User: The target is large ribosomal subunit protein eL20 from Methanococcus maripaludis.

Target sequence: MAKIVRIKGEIVGKDEPMVFTKEYNVLKENDALETMYSEIGSKHAVKRANIKVVEISEISVEEIQSPILKKTLEMN

Starting antibody Fv, numbered sequentially along each chain: VH: QVQLVQSGAEVKKPGASVKVSCKAFGYNFTSHSIHWVRQAPGQGLEWVGYIMGYNGDTRYAQKFQGRVTMTRDTSISTAYMELSRLRSDDTAVYYCARGAPSVVLVLASWGQGTMVTVSS VL: DIQMTQSPSSVSASVGDRVTIACQASQYINNELNWYQQRPGKAPQLLIYKASTLQSGVPSRFSGSGSGTDFTLTINSLQPEDFATYYCQQGLSFPLTFGGGTKLEIK

Computed backbone of the complex, before any changes:
Amino acid sequence: MAKIVRIKGEIVGKDEPMVFTKEYNVLKENDALETMYSEIGSKHAVKRANIKVVEISEISVEEIQSPILKKTLEMN
Amino acid sequence: QVQLVQSGAEVKKPGASVKVSCKAFGYNFTSHSIHWVRQAPGQGLEWVGYIMGYNGDTRYAQKFQGRVTMTRDTSISTAYMELSRLRSDDTAVYYCARGAPSVVLVLASWGQGTMVTVSS
Amino acid sequence: DIQMTQSPSSVSASVGDRVTIACQASQYINNELNWYQQRPGKAPQLLIYKASTLQSGVPSRFSGSGSGTDFTLTINSLQPEDFATYYCQQGLSFPLTFGGGTKLEIK
């Protein structure tokens, strides 16, 4: 039902281009995208147009790199 | 499995344009970027840019900015790279490659290459 | 841009030999380094990603090591099919950049 979605993206248009990777436990890929846009936009003070998506993929639990997400899933 | 199939070889005159296609099989086209990498005869690999299947986001290497246009058609899972104002030093094999579901930016699957020859 | 320098540019070796290929980044890239194999007349194929993780289907005689700016690809006990050109590539940031390649030739 829920899935682990990894998004690779980049922030463009300012001083330094920045590549990022985020991993989310979500029901749908689009939910991961909307959460990512909101989180990146808020944290880095950038508009959605300056956030480019590079990859969106479903990954297995073994592939998770986020320590916080690993810990959260283990507690459940 | 993942397979990328490119259009055939092209011979062009300086000043012309070329459009190479890359048709994707075996994965969800909209989940990944298609990258373009070229290799001049006897030379190494040079990244040209990417296009994201989901939304068409692109990034081009500065060297090609203004001369390259990348597009895609999600209904046939196909990416395109168009290079304009061709010069003899654009002679190369042009590869498409798919990014992988990895934290690092990596090119996991490659097309067979398209030879583009620019000669006067 | 991050410059990638490979050495040597070519190496001559025999089947069964151990070969090491070096790659140096112009700035810190943590472990975000990939290796590709390109056989003559063929497209490159991913061999190792994230410095040391073997791609599925790659024989265990291949290994990668290093972090920061200095990386190595090692081939233990060369096989005939390993005679190819090897490229490193940094995966930290755009533009993606490759090393100049190392051609591994049969002696």
């Amino acid at each position: 039902m829920a899935k682990i979605v990894r998004i690779k993206g980049e922030i463009v248009g300012k001083d330094e281009p920045m590549v990022f990777t985020k991993e989310y436990n979500v029901l749908k890929e689009n939910d991961a995208l909307e959460t990512m846009y909101s989180e990146i936009g808020s944290k880095h003070a950038v508009k959605r147009a300056n956030i480019k998506v590079v990859e969106i993929s479903e990954i297995s639990v073994e592939e998770i790199q986020s320590p916080i997400l690993k810990k959260t899933l283990e507690m459940n | 499995q993942v397979q990328l199939v490119q259009s055939g070889a092209e011979v062009k005159k300086p000043g012309a344009s070329v459009k190479v296609s890359c048709k994707a099989f075996g994965y969800n086209f909209t989940s990944h970027s298609i990258h373009w990498v070229r290799q001049a005869p006897g030379q190494g690999l040079e990244w040209v840019g990417y296009i994201m299947g989901y939304n068409g986001d692109t990034r081009y290497a500065q060297k090609f900015q203004g001369r390259v246009t990348m597009t895609r058609d999600t209904s046939i899972s196909t990416a395109y790279m168009e290079l304009s104002r061709l010069r003899s030093d654009d002679t190369a094999v042009y590869y498409c490659a798919r990014g992988a579901p990895s934290v690092v930016l990596v090119l996991a699957s490659w097309g067979q290459g398209t030879m583009v020859t620019v000669s006067s | 841009d991050i410059q990638m320098t490979q050495s040597p540019s070519s190496v001559s070796a025999s089947v069964g030999d151990r070969v090491t290929i070096a790659c140096q980044a112009s700035q810190y890239i943590n472990n975000e380094l990939n290796w590709y194999q390109q056989r003559p007349g063929k497209a490159p194929q991913l061999l190792i990603y994230k410095a040391s993780t073997l791609q599925s289907g790659v024989p265990s005689r291949f290994s990668g090591s290093g972090s920061g700016t200095d990386f190595t690809l090692t081939i233990n006990s060369l096989q005939p099919e390993d005679f190819a050109t090897y490229y490193c590539q940094q995966g930290l940031s755009f533009p993606l950049t490759f090393g100049g390649g190392t051609k591994l030739e049969i002696k």

Reply: All structures and binding changes here are computational predictions, not observations.

User: In the first round, should heavy-chain Ser33→Tyr + light-chain Phe94→Lys be considered a gain-of-binding variant?

Reply: No, it is predicted to lose much of its binding. Heavy-chain Ser33 lies against target Val54, hydrogen-bonding to its backbone through both backbone and side chain. Light-chain Phe94 rests on target Glu10, Val19 and Val54. Tyrosine may crowd the backbone pairing, and lysine may suit the valines poorly, but the variant has no reliable pose and the two effects cannot be separated.

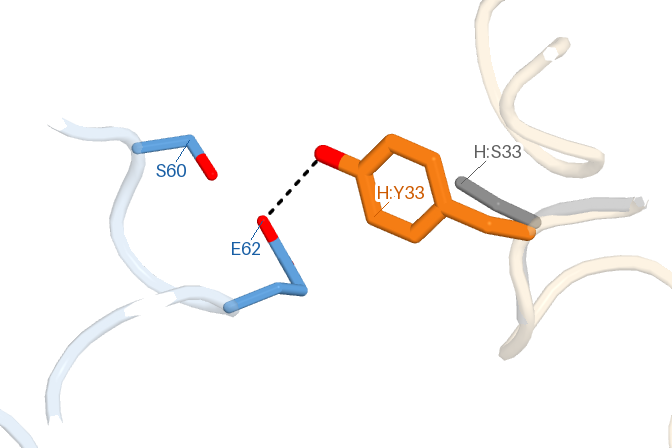
Heavy-chain Ser33→Tyr near target Ser60 and Glu62, with the parent overlaid on the new pose, the old side chain gray, the new one orange and target residues blue. In every panel, a dashed line is a polar contact in that particular model; the text goes by what most predictions agree on, which may be fewer bonds.

User: Does heavy-chain Val103→Ser retain less affinity than the parent sequence?

Reply: Yes, its predicted affinity is far lower. This CDR-H3 valine packs against target Gln65, whereas the serine variant cannot be placed with confidence. A small, polar side chain probably supplies too little packing surface.

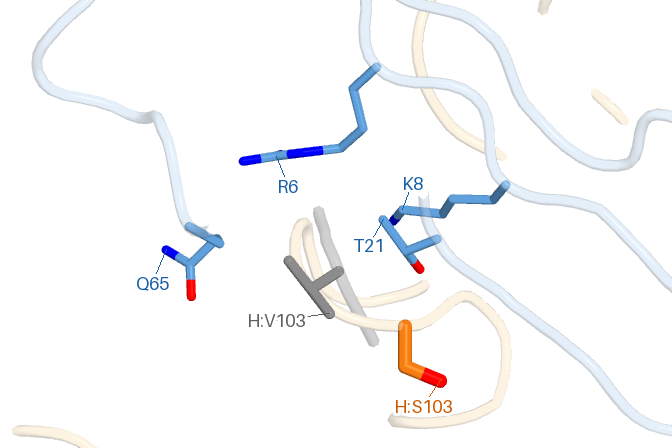
Heavy-chain Val103→Ser with target Arg6, Lys8, Thr21 and Gln65.

User: Up, down, or flat: how does heavy-chain Ser33→Tyr + Met52→Leu affect binding?

Reply: Sharply down, in the prediction. Heavy-chain Met52 lies along target Val53 through Ile56, a stretch that branched leucine may follow less easily. The new contacts are uncertain. Both variants containing heavy-chain Tyr33 fare badly, which suggests crowding at target Val54 without isolating the cause.

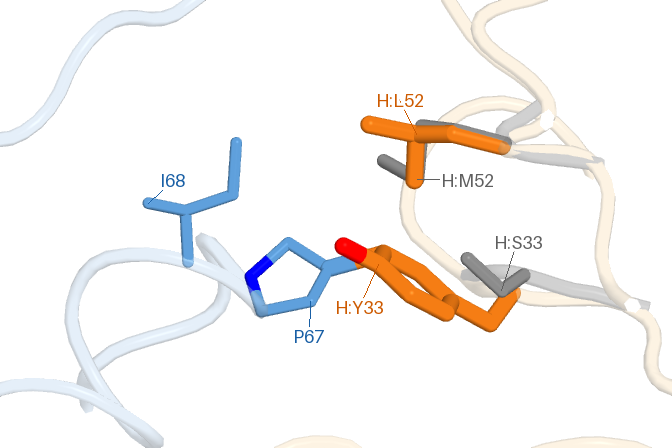
Heavy-chain Ser33→Tyr + Met52→Leu near target Pro67 and Ile68, with the parent overlaid on the new pose.

User: If heavy-chain Tyr50→Trp were made, would the antibody lose grip?

Reply: Yes, its grip is expected to loosen greatly. The CDR-H2 tyrosine hydrogen-bonds to target Glu10 and leans on Val54. No dependable pose emerges with tryptophan, which lacks the hydroxyl and may be too bulky.

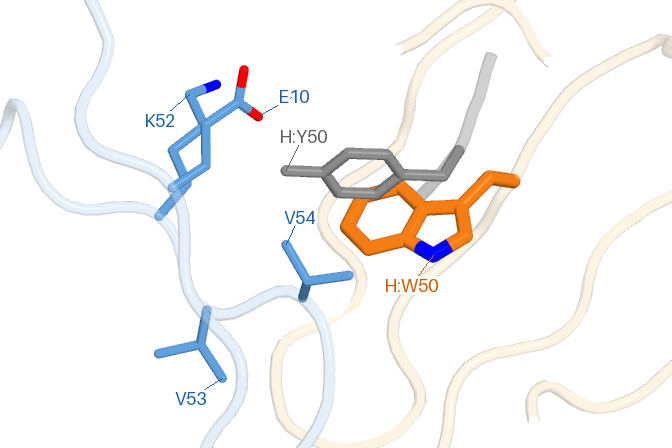
Heavy-chain Tyr50→Trp with target Glu10, Lys52, Val53 and Val54.

User: Would heavy-chain Asp57→Phe bind more weakly than the parent sequence, or more strongly?

Reply: Much more weakly, as modelled. The aspartate sits against target Lys52 and hydrogen-bonds to the Val53 backbone. Phenylalanine offers neither that bond nor a negative charge beside the lysine, a plausible explanation, although its placement is unresolved.

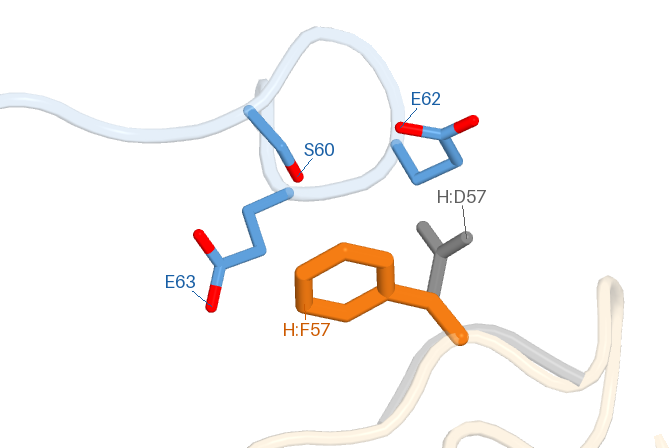
Heavy-chain Asp57→Phe near target Ser60, Glu62 and Glu63, with the parent overlaid on the new pose.

User: Does heavy-chain Met52→Phe count as a gain-of-binding mutation?

Reply: No, it is predicted to lose binding. Methionine's contacts along target Val53 through Ile56 give way to an uncertain pose. In this parent sequence, a rigid ring may fit the strand less well than a flexible chain.

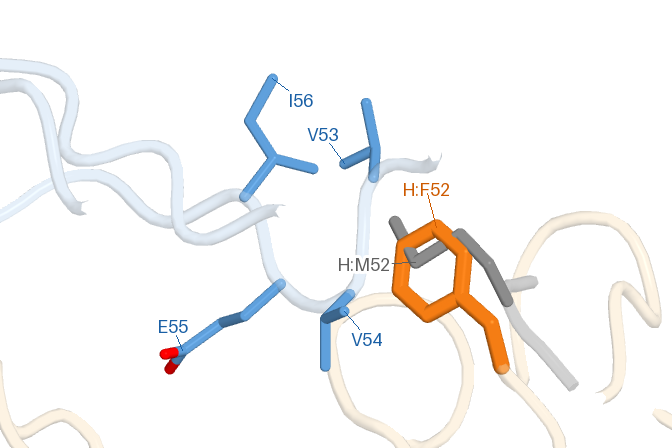
Heavy-chain Met52→Phe with target Val53, Val54, Glu55 and Ile56.

User: Does heavy-chain Tyr54→Phe + Val103→Arg + Val104→Gln retain less affinity?

Reply: Yes, far less is predicted. Heavy-chain Tyr54 hydrogen-bonds to target Asn30 and touches Leu33 and Ile56. Heavy-chain Val103 meets target Gln65, while its neighbor Val104 grazes target Lys8. The mutations remove the hydroxyl and may put positive charge near target Arg6 and Lys8. With three changes and no trustworthy pose, none can be singled out.

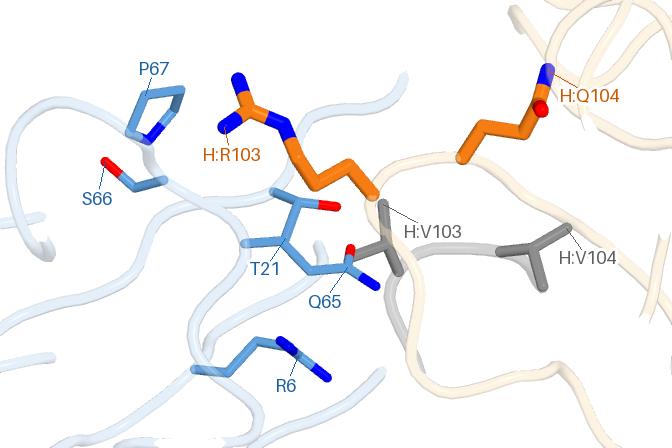
Heavy-chain Val103→Arg + Val104→Gln with target Arg6, Thr21, Gln65, Ser66 and Pro67.

User: Does heavy-chain Ser33→Ala send binding up, send it down, or leave it flat?

Reply: Down, by prediction. Alanine keeps the backbone pairing and packing with target Val54 but loses the side-chain hydrogen bond. The bond from heavy-chain His32 to target Glu55 also disappears, as does packing of heavy-chain Met52 and Tyr54 against target Ile56. New packing from heavy-chain Arg59 onto target Glu10 and Val12 apparently cannot compensate.

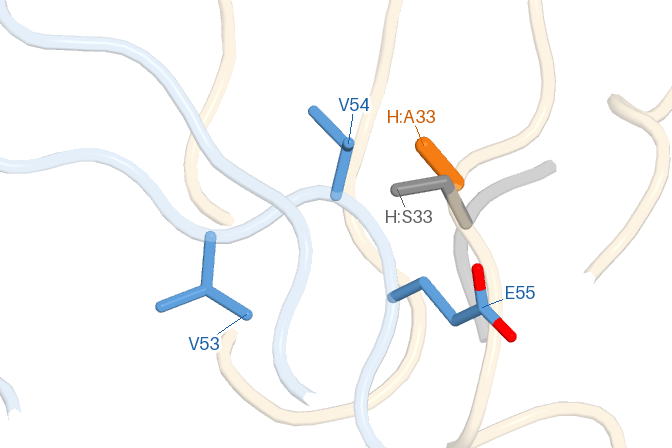
Heavy-chain Ser33→Ala with target Val53, Val54 and Glu55.

User: Would heavy-chain Thr58→Glu loosen the grip?

Reply: No, the modelled grip tightens, and this variant replaces the start as the parent sequence. Both residues make the same backbone hydrogen bond to target Lys52, so contacts do not explain the gain. Longer-range attraction between glutamate and that lysine is one possibility.

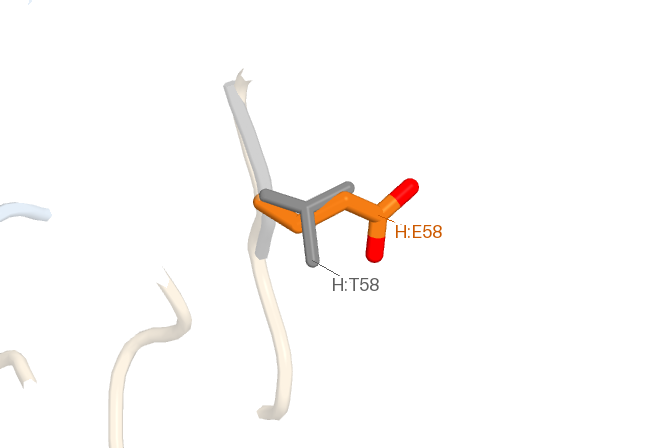
Heavy-chain Thr58→Glu, with no target residue near enough to draw.

User: Would heavy-chain Ser31→Arg make binding weaker or stronger?

Reply: Slightly stronger, as computed. This CDR-H1 position keeps its backbone pairing with target Ile56, while arginine adds packing there and a salt bridge to Glu29 on the target's helix. Its reach and charge probably help. Heavy-chain Tyr50 also gains packing against target Glu10. The mutation is carried forward.

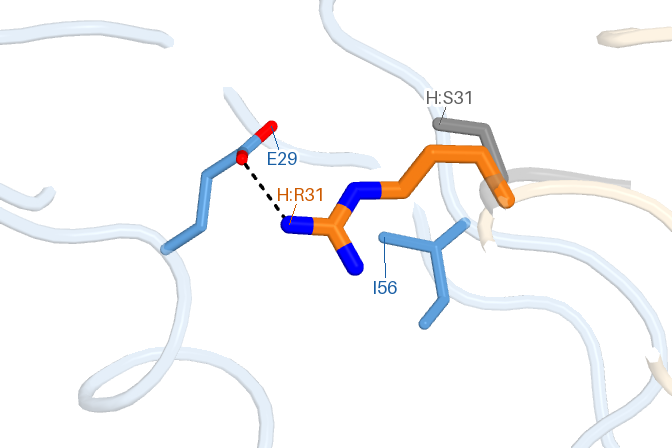
Heavy-chain Ser31→Arg with target Glu29 and Ile56.

User: Should heavy-chain His32→Tyr + Ser33→Ala be considered a gain-of-binding variant?

Reply: No, the prediction is a probable loss, so the parent sequence stands. Tyrosine keeps histidine's packing against target Glu55 but not its hydrogen bond. Alanine stays paired with target Val54 but gives up serine's side-chain bond there and both bonds to Glu55. CDR-H3 trades contacts around target Arg6, Lys8 and Thr21, and heavy-chain Arg31 stops packing against target Ile56. The missing polar contacts may outweigh the gains.

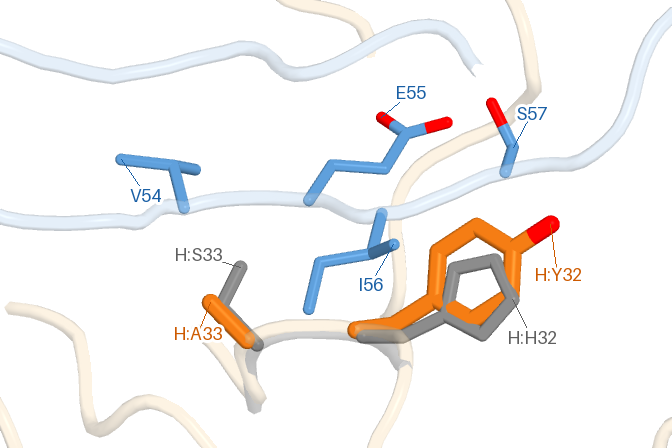
Heavy-chain His32→Tyr + Ser33→Ala with target Val54, Glu55, Ile56 and Ser57.

User: Does heavy-chain Tyr54→Leu + heavy-chain Val103→Leu + light-chain Ser93→Thr retain less affinity?

Reply: No, it is predicted to hold more, and becomes the parent sequence. Heavy-chain Leu103 keeps valine's current packing against target Arg6 and backbone bond to Lys8, and also reaches Thr21 and Gln65. Heavy-chain Leu54 only brushes target Leu33 and Ile56, where tyrosine packs, and heavy-chain Met52 loses contact with target Glu55. Light-chain Thr93 skims target Pro17 as well as the Val19 that serine grazes. The longer reach at heavy-chain 103 may explain the gain, but no variant isolates it.

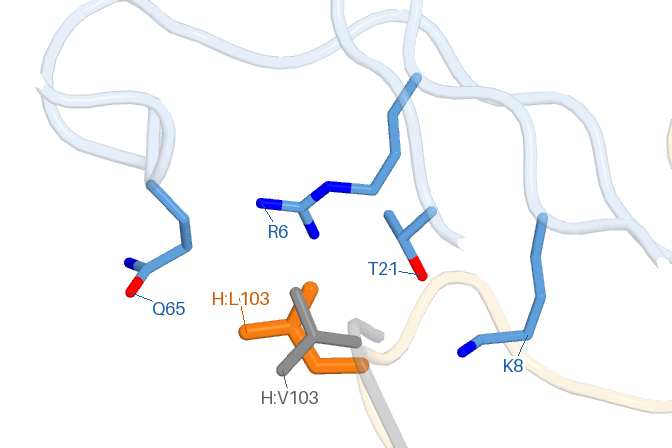
Heavy-chain Val103→Leu with target Arg6, Lys8, Thr21 and Gln65.

User: Up, down, or flat: what does heavy-chain His32→Tyr + Ser33→Ala do in this parent sequence?

Reply: Predicted binding goes up, and both mutations are kept. They again sacrifice hydrogen bonds to target Val54 and Glu55 while preserving packing and the Val54 backbone pairing. This time heavy-chain Met52 shifts from target Ile56 to Glu55, heavy-chain Leu54 settles against target Ile56, and heavy-chain Arg59 reaches target Val12. Heavy-chain Leu103 loses its contacts with target Arg6 and Lys8. The previous round's mutations may allow a repacking that repays the lost bonds.

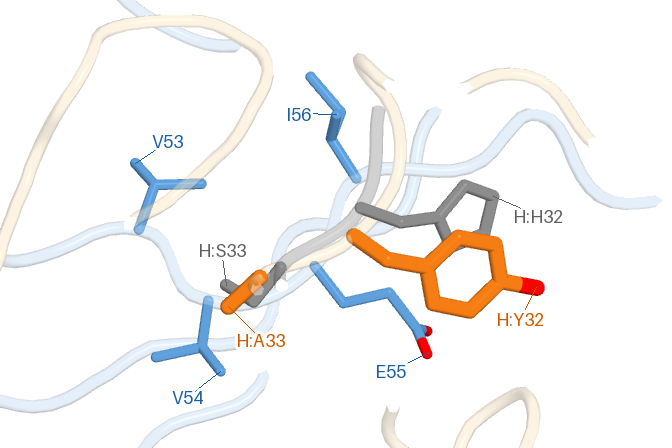
Heavy-chain His32→Tyr + Ser33→Ala with target Val53, Val54, Glu55 and Ile56.

User: If heavy-chain Met52→Phe were made now, would the antibody lose grip?

Reply: No, its expected grip stays about the same, and methionine remains. Phenylalanine covers target Val53 through Glu55, as methionine does, and adds Ile56. However, heavy-chain Leu54 loses its contact with target Ile56, and heavy-chain Glu58 its backbone bond to target Lys52. These surroundings seem to accommodate the ring, with gains and losses cancelling.

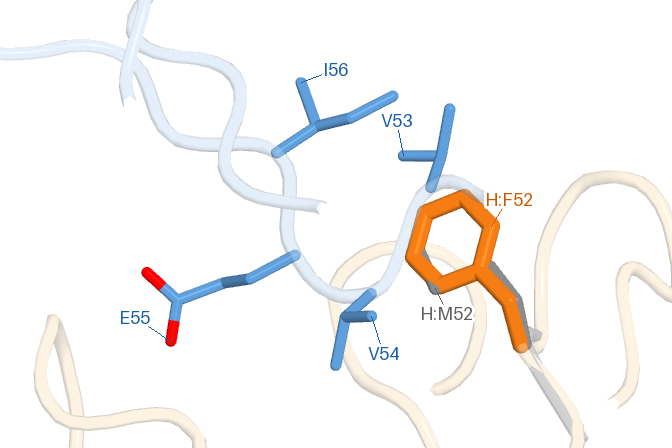
Heavy-chain Met52→Phe with target Val53, Val54, Glu55 and Ile56.

User: Which design is best overall, and what does this target want from a binder?

Reply: The best carries heavy-chain Ser31→Arg + His32→Tyr + Ser33→Ala + Tyr54→Leu + Thr58→Glu + Val103→Leu and light-chain Ser93→Thr. Its predicted binding is far better than the start's.

Final sequence: VH: QVQLVQSGAEVKKPGASVKVSCKAFGYNFTRYAIHWVRQAPGQGLEWVGYIMGLNGDERYAQKFQGRVTMTRDTSISTAYMELSRLRSDDTAVYYCARGAPSLVLVLASWGQGTMVTVSS VL: DIQMTQSPSSVSASVGDRVTIACQASQYINNELNWYQQRPGKAPQLLIYKASTLQSGVPSRFSGSGSGTDFTLTINSLQPEDFATYYCQQGLTFPLTFGGGTKLEIK

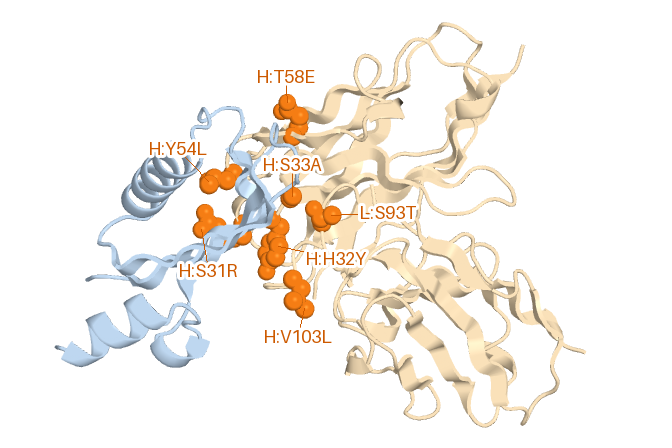
The whole final complex, with the target pale blue, the binder pale orange and side chains that differ from the start as orange spheres.

The predictions favor backbone pairing from heavy-chain 31 and 33 to target Ile56 and Val54, with arginine at 31 reaching target Glu29 and a small residue at 33. Along that strand, they favor packing from heavy-chain Tyr32, Met52, Leu54 and Val104, and acidic residues at heavy-chain 57 and 58 near target Lys52. Target Glu10 takes a hydrogen bond from heavy-chain Tyr50, a salt bridge from heavy-chain Arg59 and aromatic packing from light-chain Phe94. Heavy-chain Ser102 hydrogen-bonds to target Arg6, Lys8 and Glu55, and an aliphatic residue appears preferable at heavy-chain 103.

The predictions disfavor heavy-chain Trp50, Phe57 and Ser103, and the combinations containing heavy-chain Tyr33, heavy-chain Arg103 or light-chain Lys94. Heavy-chain Phe52 and the Tyr32 and Ala33 pair fare differently as their neighbors change, so they need judging in the sequence that will carry them.